Nanobody edits against a bacterial PIN domain

A glutamate on a short loop sat at the centre of the site, within reach of both CDR2 and CDR3 of the nanobody. It belonged to the target, a bacterial PIN domain-containing protein. All complexes here were modelled, and all binding outcomes were predicted from them, not measured.

Target sequence: MELMLDNNIVLDHIQRREPFYELSRRACLLGIVGEANTYISVSMLTDLFYLLRKDFGSNGAQAMLENNLSFLKLVSVTPEDAQVALRARWNDFEDCLVARCAEKIGADYIVTRNVKDFAASKVEAVTPEELFARLEQQGFIYEEIDW

Starting nanobody: QVQLQESGGGLVQAGGSLRLSCAASGNIFSINSIGWYRQAPGKERELVASILRRGLIYYADSVKGRFTISRDNAKNTVYLQMNSLKPEDTAVYYCAAAVEPILINDVGKPRAYDYWGQGTQVTVSS

This is the structural model for those sequences.
């Protein structure tokens, strides 16, 4: 299963952002333990760095991002991707780039807290709650097991 | 090298219960996923239940709510508790283990599993 993660899902995990932490953490855990492939775009790294630098400084933010790349697969953003996204005229250009990257990797879902922001996406957007509800319909139960 | 040994099969009346055990031995620390397959006469092997790694447990629709997979870390043993057994559950049950964590999309693919037990017969009479 290929999951494109929105910035807020990653930040919820990294910064333990309540009340979203638990469900966003579960979505990230699937990538951490290798049960799903989890992706972010390269353009998201610059946004994540900007937001994390405020609290952790430049070296701290880079170290946190580098550590999270152990499970977050990077998707390149090309000049063509930017041109396609600009022509699409979405209200939020950055969300359009995320949706474009999700298409390129053949993502099953975009995981976000704000599904309506991706209403025009060809790739279906789901919240973490909806993701695990969909998995349960497929026979998968979320249960953390110690190995 | 990992060896898997199933036990706990047998004959049981419909509505009854059995608990299957899969004991792992050898280089057991290399295992990241364990599941149960079954094969009825004249049918393909089908996945019944699997522990993918740590975050997800899979159950086939045909056994959901009746079967429970669990692990005893101290004994290096995985169990399949089978309740409310039906004649359709009659099959040879195989334990399978994987070195790599199993992706959600690969859970039903036998080639995702590196090690297989010899199987244990479960027969459910009407």

Numbering runs sequentially along each chain, not by an antibody scheme. The glutamate was target E35. Beside it lay a hydrophobic patch (L30, V33, L135, F140, Y142) and an acidic tail ending in W147. Binder CDR2 ran along target G139 to I145, paired through backbone hydrogen bonds, while CDR3 reached toward target M1. Every edit was made in the binder, and each mutant was compared with the parent sequence, the best design up to that point.

Mutant 1. N32D/I34K/R53L was predicted to impair binding, and was dropped. In CDR1, I34 had rested against target W147 and N32 had grazed it, but neither charged replacement held a steady contact. In CDR2, L53 reached W147 but gave up arginine's packing against target V33 and E35. Lysine may have been a poor partner for the indole ring here, though the edits were not separated.

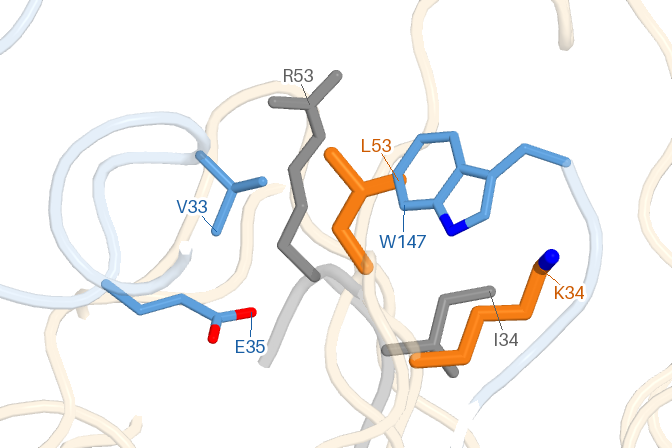
Edits R53L and I34K near target V33, E35 and W147, with old side chains gray, new ones orange and target residues blue. The close-ups each come from a single predicted structure, whose polar contacts are dashed; the text goes by what most predictions agree on, which may be fewer bonds.

Mutant 2. With G55L/L103N, the binder was predicted to grip the target more tightly than the parent sequence did. G55 in CDR2 had offered only backbone hydrogen bonds, to target E35 and E143. Leucine kept these and settled among target L29, L30, V33, E35, Y142 and E144, apparently filling a largely hydrophobic hollow. In CDR3, N103 traded packing against target E35 and A36 for a hydrogen bond to the backbone of M1. Binder R54 lost its salt bridge to target D146. Both edits were carried forward.

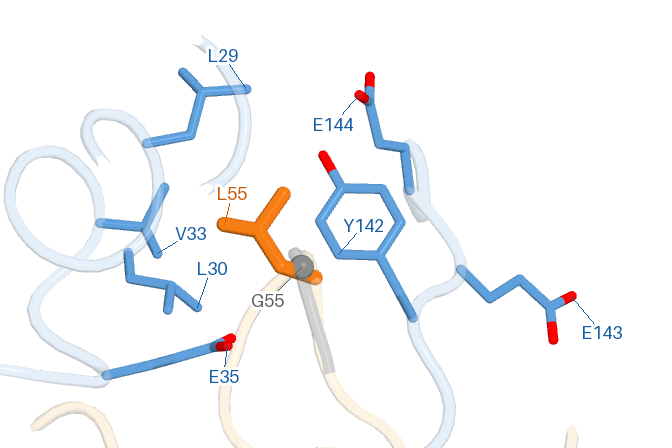
Edit G55L among target L29, L30, V33, E35, Y142 and E144.

Mutant 3. R53A/N103W, placed in the parent sequence, shifted predicted binding unfavourably and was not kept. Alanine retained a backbone hydrogen bond to target E35 but shed arginine's other contacts with V33, E35 and W147. W103 leaned on target E35 without the bond to M1, and binder N105 lost hold of target M1 and D108. The bulky ring may have disturbed this stretch of CDR3.

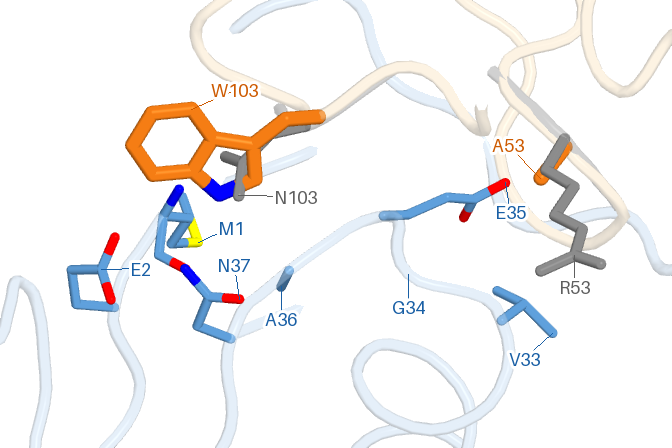
Edits N103W and R53A near target M1, V33, E35 and A36.

Mutant 4. The predicted effect of Y59Q/I102N was weaker binding, so the parent sequence stood. Q59 in CDR2 kept tyrosine's backbone bond to target G139 and its contact with I141, while CDR3 position 102 only skimmed target G34 and E35 either way. Binder P101 lost target G34, and N105 lost target D108. The contacts of the edited residues did not explain the result.

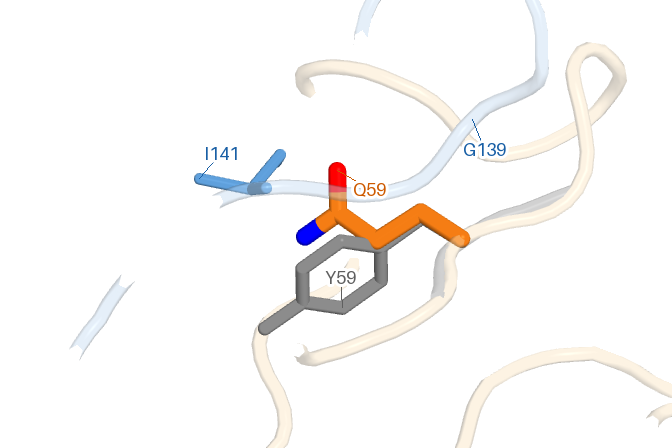
Edit Y59Q beside target G139 and I141.

Mutant 5. When L56F/N103D was applied, the hold on the target was expected to weaken, and the mutant was set aside. F56 in CDR2 reached further across the hydrophobic patch, adding target F132, L135 and I141, but lost leucine's packing and backbone bond with E35. Binder L52 and R53 also stopped pressing against E35. D103 kept the bond to target M1 but brought a negative charge close to E2. Either change could have outweighed the added packing.

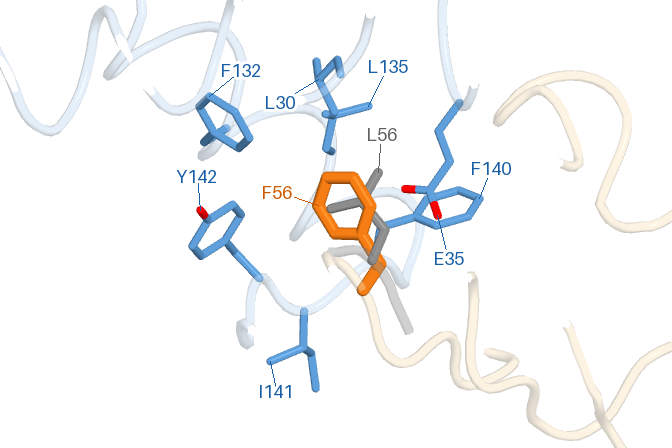
Edit L56F among target L30, E35, F132, L135, F140 and Y142.

Mutant 6. Under L56F/N103T, the modelled interaction was strongly disfavoured, and the edits were discarded. F56 again gained hydrophobic neighbours at the expense of target E35. T103 touched E35 but made no bond to the M1 backbone. This mutant differed from the previous one only at 103, and its larger drop suggested that the bond was worth having even beside a like charge.

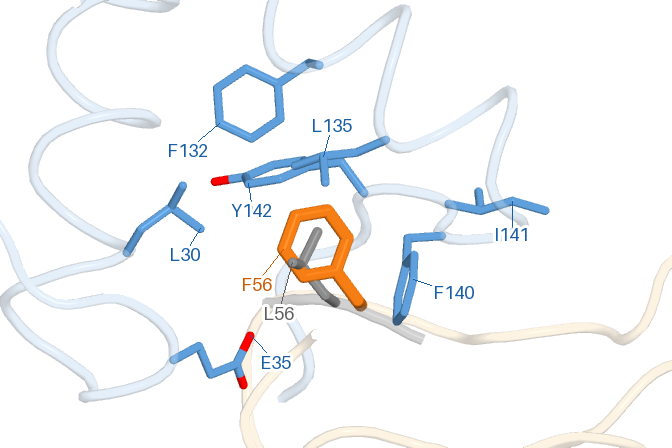
Edit L56F with target L30, E35, L135, F140, I141 and Y142.

Mutant 7. R53K/L55N was predicted to impair binding and was not retained. K53 still lay against target V33 and E35, though without arginine's hydrogen bonds to them. N55 kept target Y142 and the backbone pairing with E143, but withdrew from L29, L30, V33, E35 and E144. Asparagine is close to leucine in shape, so its polarity plausibly made it a poor fit for the hollow.

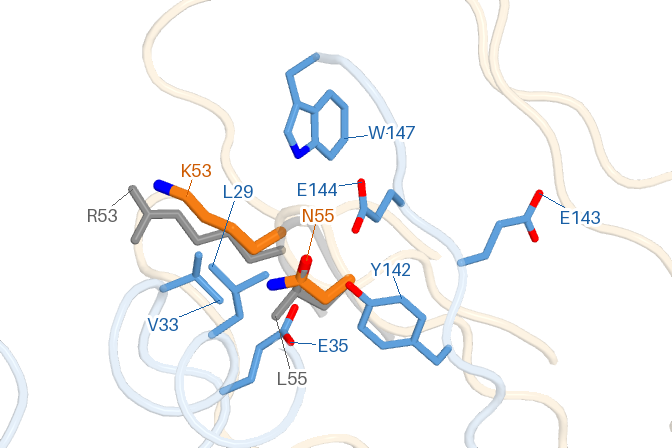
Edits L55N and R53K near target L29, V33, E35, Y142 and W147.

Mutant 8. Once N103G/I104G was made, the binder was predicted to grip far more loosely, leaving the parent sequence in place. I104 had nestled against target M1, E35, L135 and F140 and paired with the E35 backbone, while N103 had bonded to M1. Neither glycine kept a stable contact, and binder P101 and N105 lost contacts too. Removing both side chains likely left CDR3 unanchored and more flexible.

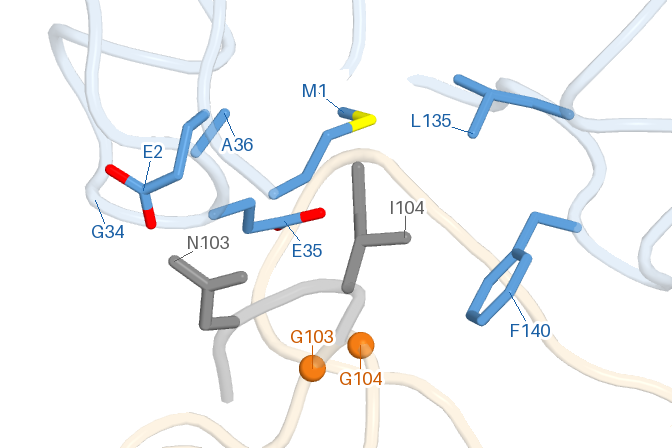
Edits I104G and N103G near target M1, E35, L135 and F140.

Mutant 9. L52F/N103P moved computed binding in an unfavourable direction and was dropped. In CDR2, L52 had touched both target E35 and F140. Phenylalanine kept E35 and gained a backbone bond to W147, but lost F140. Proline, which has no hydrogen-bond donor, gave up the link to target M1 and only brushed G34 and E35. Binder R53 also left target V33, hinting that the larger ring had shifted CDR2.

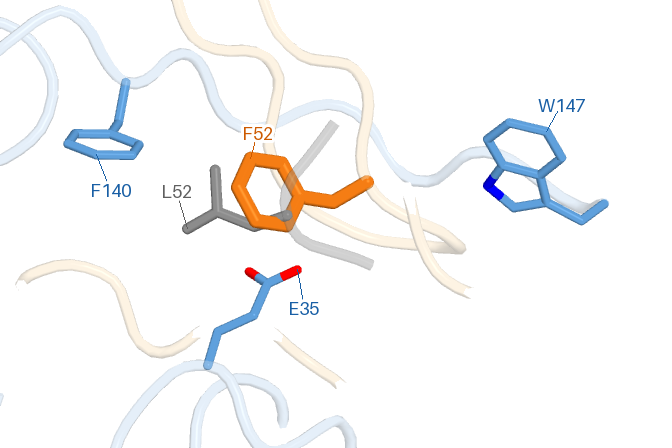
Edit L52F with target E35, F140 and W147.

Mutant 10. The computed effect of I51N/I104L was weaker binding, so neither edit was kept. L104 reproduced the contacts of isoleucine. In CDR2, I51 had rested on target I145, whereas N51 touched W147 instead. Binder R53, R54 and L55 all lost their backbone bonds to target E35. A hydrophobic residue at 51 may have helped hold the loop in shape, although I104L could not be cleared.

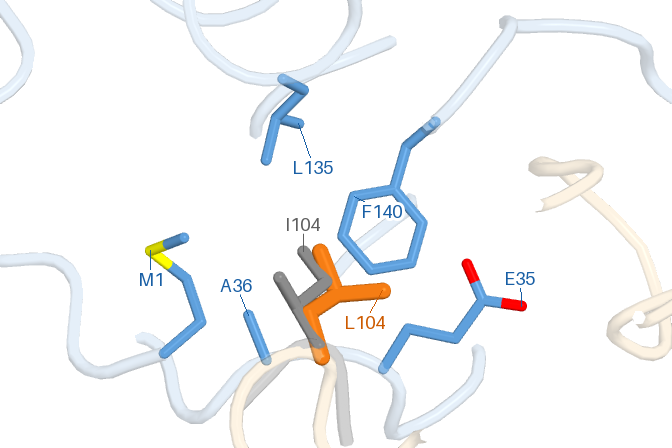
Edit I104L among target M1, E35, A36, L135 and F140.

Mutant 11. With R53G/I57R applied, the hold on the target was expected to strengthen. R57 in CDR2 kept the backbone pairing with target I141 and the contact with I145, and turned simple packing against E143 into a salt bridge. Arginine seemed suited to this acidic edge, offering a long aliphatic stem and a positive tip. G53 gave up nearly all of the old contacts with target V33, E35 and W147, so these were apparently dispensable in this pairing. Both edits entered the parent sequence.

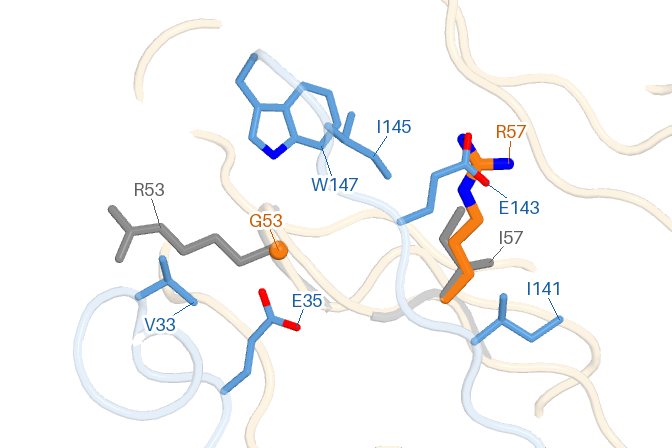
Edits I57R and R53G near target V33, E35, I141, E143, I145 and W147.

Mutant 12. Under L56E/Y58M/I104H, predicted interaction was heavily disfavoured, and the mutant was discarded. It could not be placed reliably on the target, so its contacts were unknown. In the parent sequence, L56 had covered target L30 and Y142, Y58 had covered G139 and F140, and I104 had covered M1, L135 and F140. Putting charged or polar groups against this hydrophobic surface was a plausible cause.

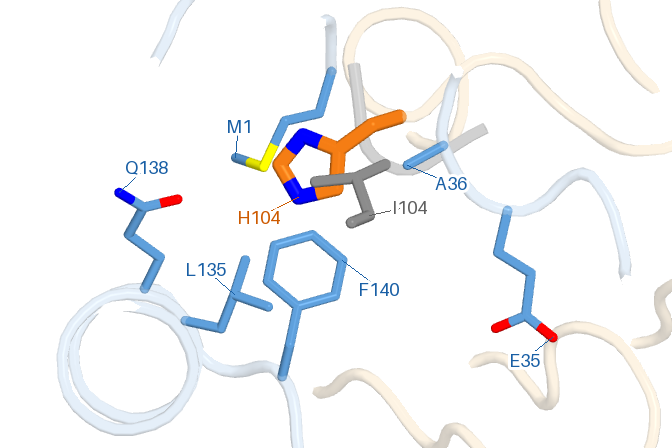
Edit I104H, laid onto the earlier design's pose, near target M1, E35, L135 and F140.

Mutant 13. F29D/N32K/N105R was predicted to improve binding. In CDR3, R105 exchanged asparagine's contacts with target M1 and D108 for a salt bridge to E2, and binder N103 gained packing against target E35. In CDR1, position 29 had no lasting contact before or after, and K32 merely grazed target W147, to which N32 had made a backbone bond. The salt bridge was the most visible gain, but its effect was not isolated. All three edits were carried forward.

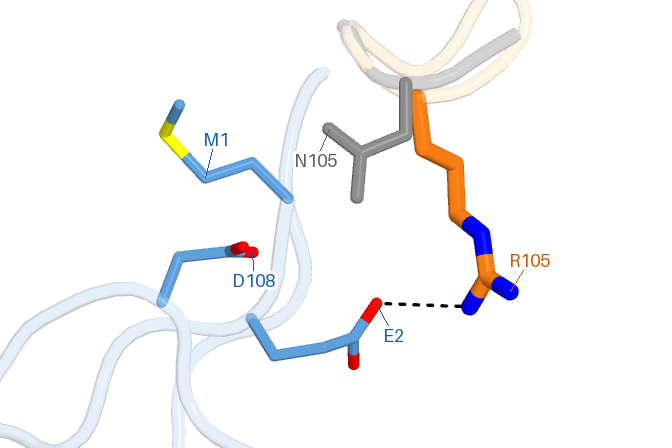
Edit N105R with target M1, E2 and D108.

Mutant 14. Once G53S/L55D was made, the binder was predicted to grip more loosely than the parent sequence, which was retained. S53 added a hydrogen bond to target E35, which glycine had scarcely touched. D55, however, lost target L29, L30, V33 and E35 and sat close to the like charge of E144. As with asparagine, a polar residue at 55 seemed unable to stand in for leucine.

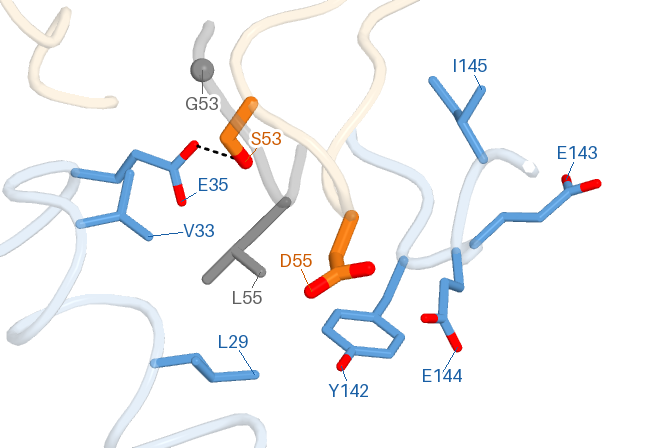
Edits L55D and G53S near target L29, V33, E35, Y142 and E144.

Mutant 15. R54Y/L55E/Y59H shifted modelled binding sharply for the worse and was dropped. In CDR2, Y54 reached target V33 but lost arginine's backbone pairing with I145 and its packing against W147. E55 left target L29, L30 and V33 for the tail, hydrogen bonding to Y142 and the I145 backbone. H59 kept the bond to target G139 but lost I141. The new polar bonds apparently did not repay the lost packing and pairing.

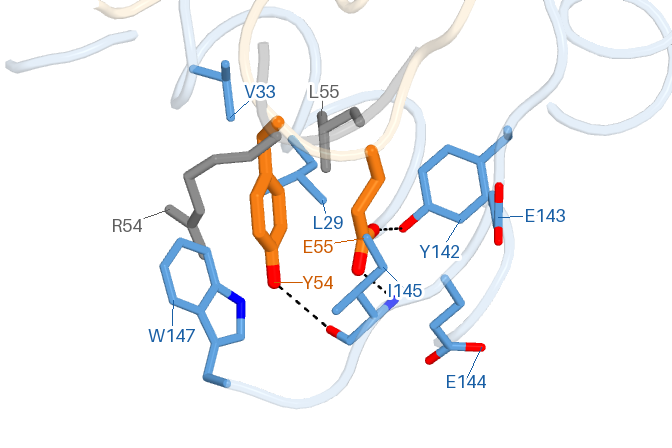
Edits L55E and R54Y near target L29, V33, Y142, I145 and W147.

Mutant 16. The expected effect of K32R/G53D/L56M was much weaker binding, and none of the edits was kept. R32 gained a bond to the backbone of target V33, but D53 put a carboxylate beside E35 where glycine had been uncharged. M56 traded target L30 and the backbone bond to E35 for L135, F140 and I141. Binder R54 and L55 lost their bonds to E35 as well, suggesting that repulsion or the longer methionine had unseated the loop.

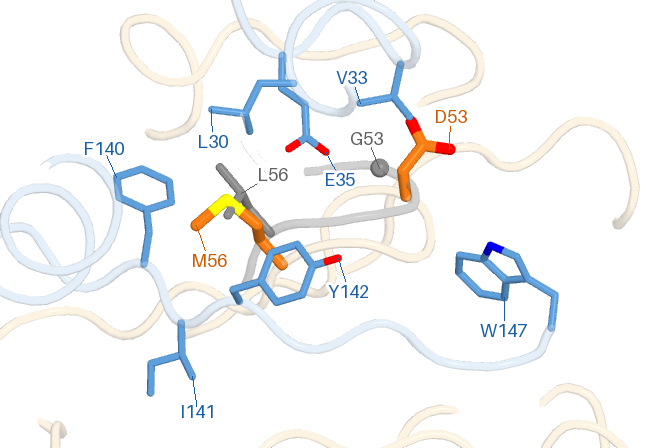
Edits L56M and G53D near target L30, E35, F140, I141 and Y142.

Mutant 17. When L52I/N103G was applied, the hold on the target was expected to weaken greatly, so the parent sequence stood. I52 touched target E35 and F140 just as leucine had. G103 lost the bond to target M1 and the packing against E35 and A36, and binder R105 lost its salt bridge to target E2. The contacts pointed toward N103 as a support for CDR3, though a cost from L52I was not excluded.

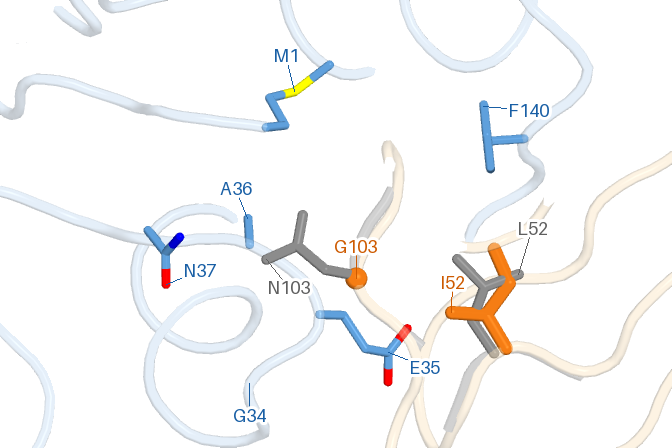
Edits N103G and L52I near target M1, E35, A36 and F140.

The best design overall was mutant 13, carrying F29D/N32K/R53G/G55L/I57R/L103N/N105R. It was predicted to bind far better than the starting nanobody, and its interface was modelled with confidence.

Final sequence: QVQLQESGGGLVQAGGSLRLSCAASGNIDSIKSIGWYRQAPGKERELVASILGRLLRYYADSVKGRFTISRDNAKNTVYLQMNSLKPEDTAVYYCAAAVEPINIRDVGKPRAYDYWGQGTQVTVSS

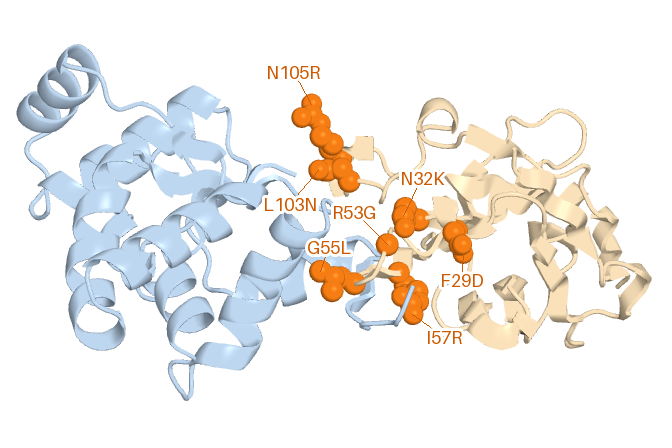
The whole final complex, with the target pale blue, the binder pale orange and side chains that differ from the start as orange spheres.

Since edits always came in groups, preferences at single positions remained inferences. The predictions favoured a CDR2 whose backbone paired with target G139, I141, E143 and I145 and hydrogen bonded to E35 through binder positions 54 to 56. They favoured leucine at 55 for the hollow by target L29, L30 and V33, and leucine at 56 against L30 and Y142. Binder L52, Y58 and I104 covered target F140, while I34, I51 and R54 lay against W147. Around this hydrophobic core, the favoured design had arginines at 57 and 105, facing target E143 and E2, asparagine at 103 for the M1 backbone, and glycine at 53.

The predictions disfavoured mutants with polar residues at 51, 55 or 56, acids beside target E2, E35 or E144, or glycine at 103 or 104. They also went against phenylalanine or methionine at 56, where broader hydrophobic contact came with the loss of backbone bonding to target E35.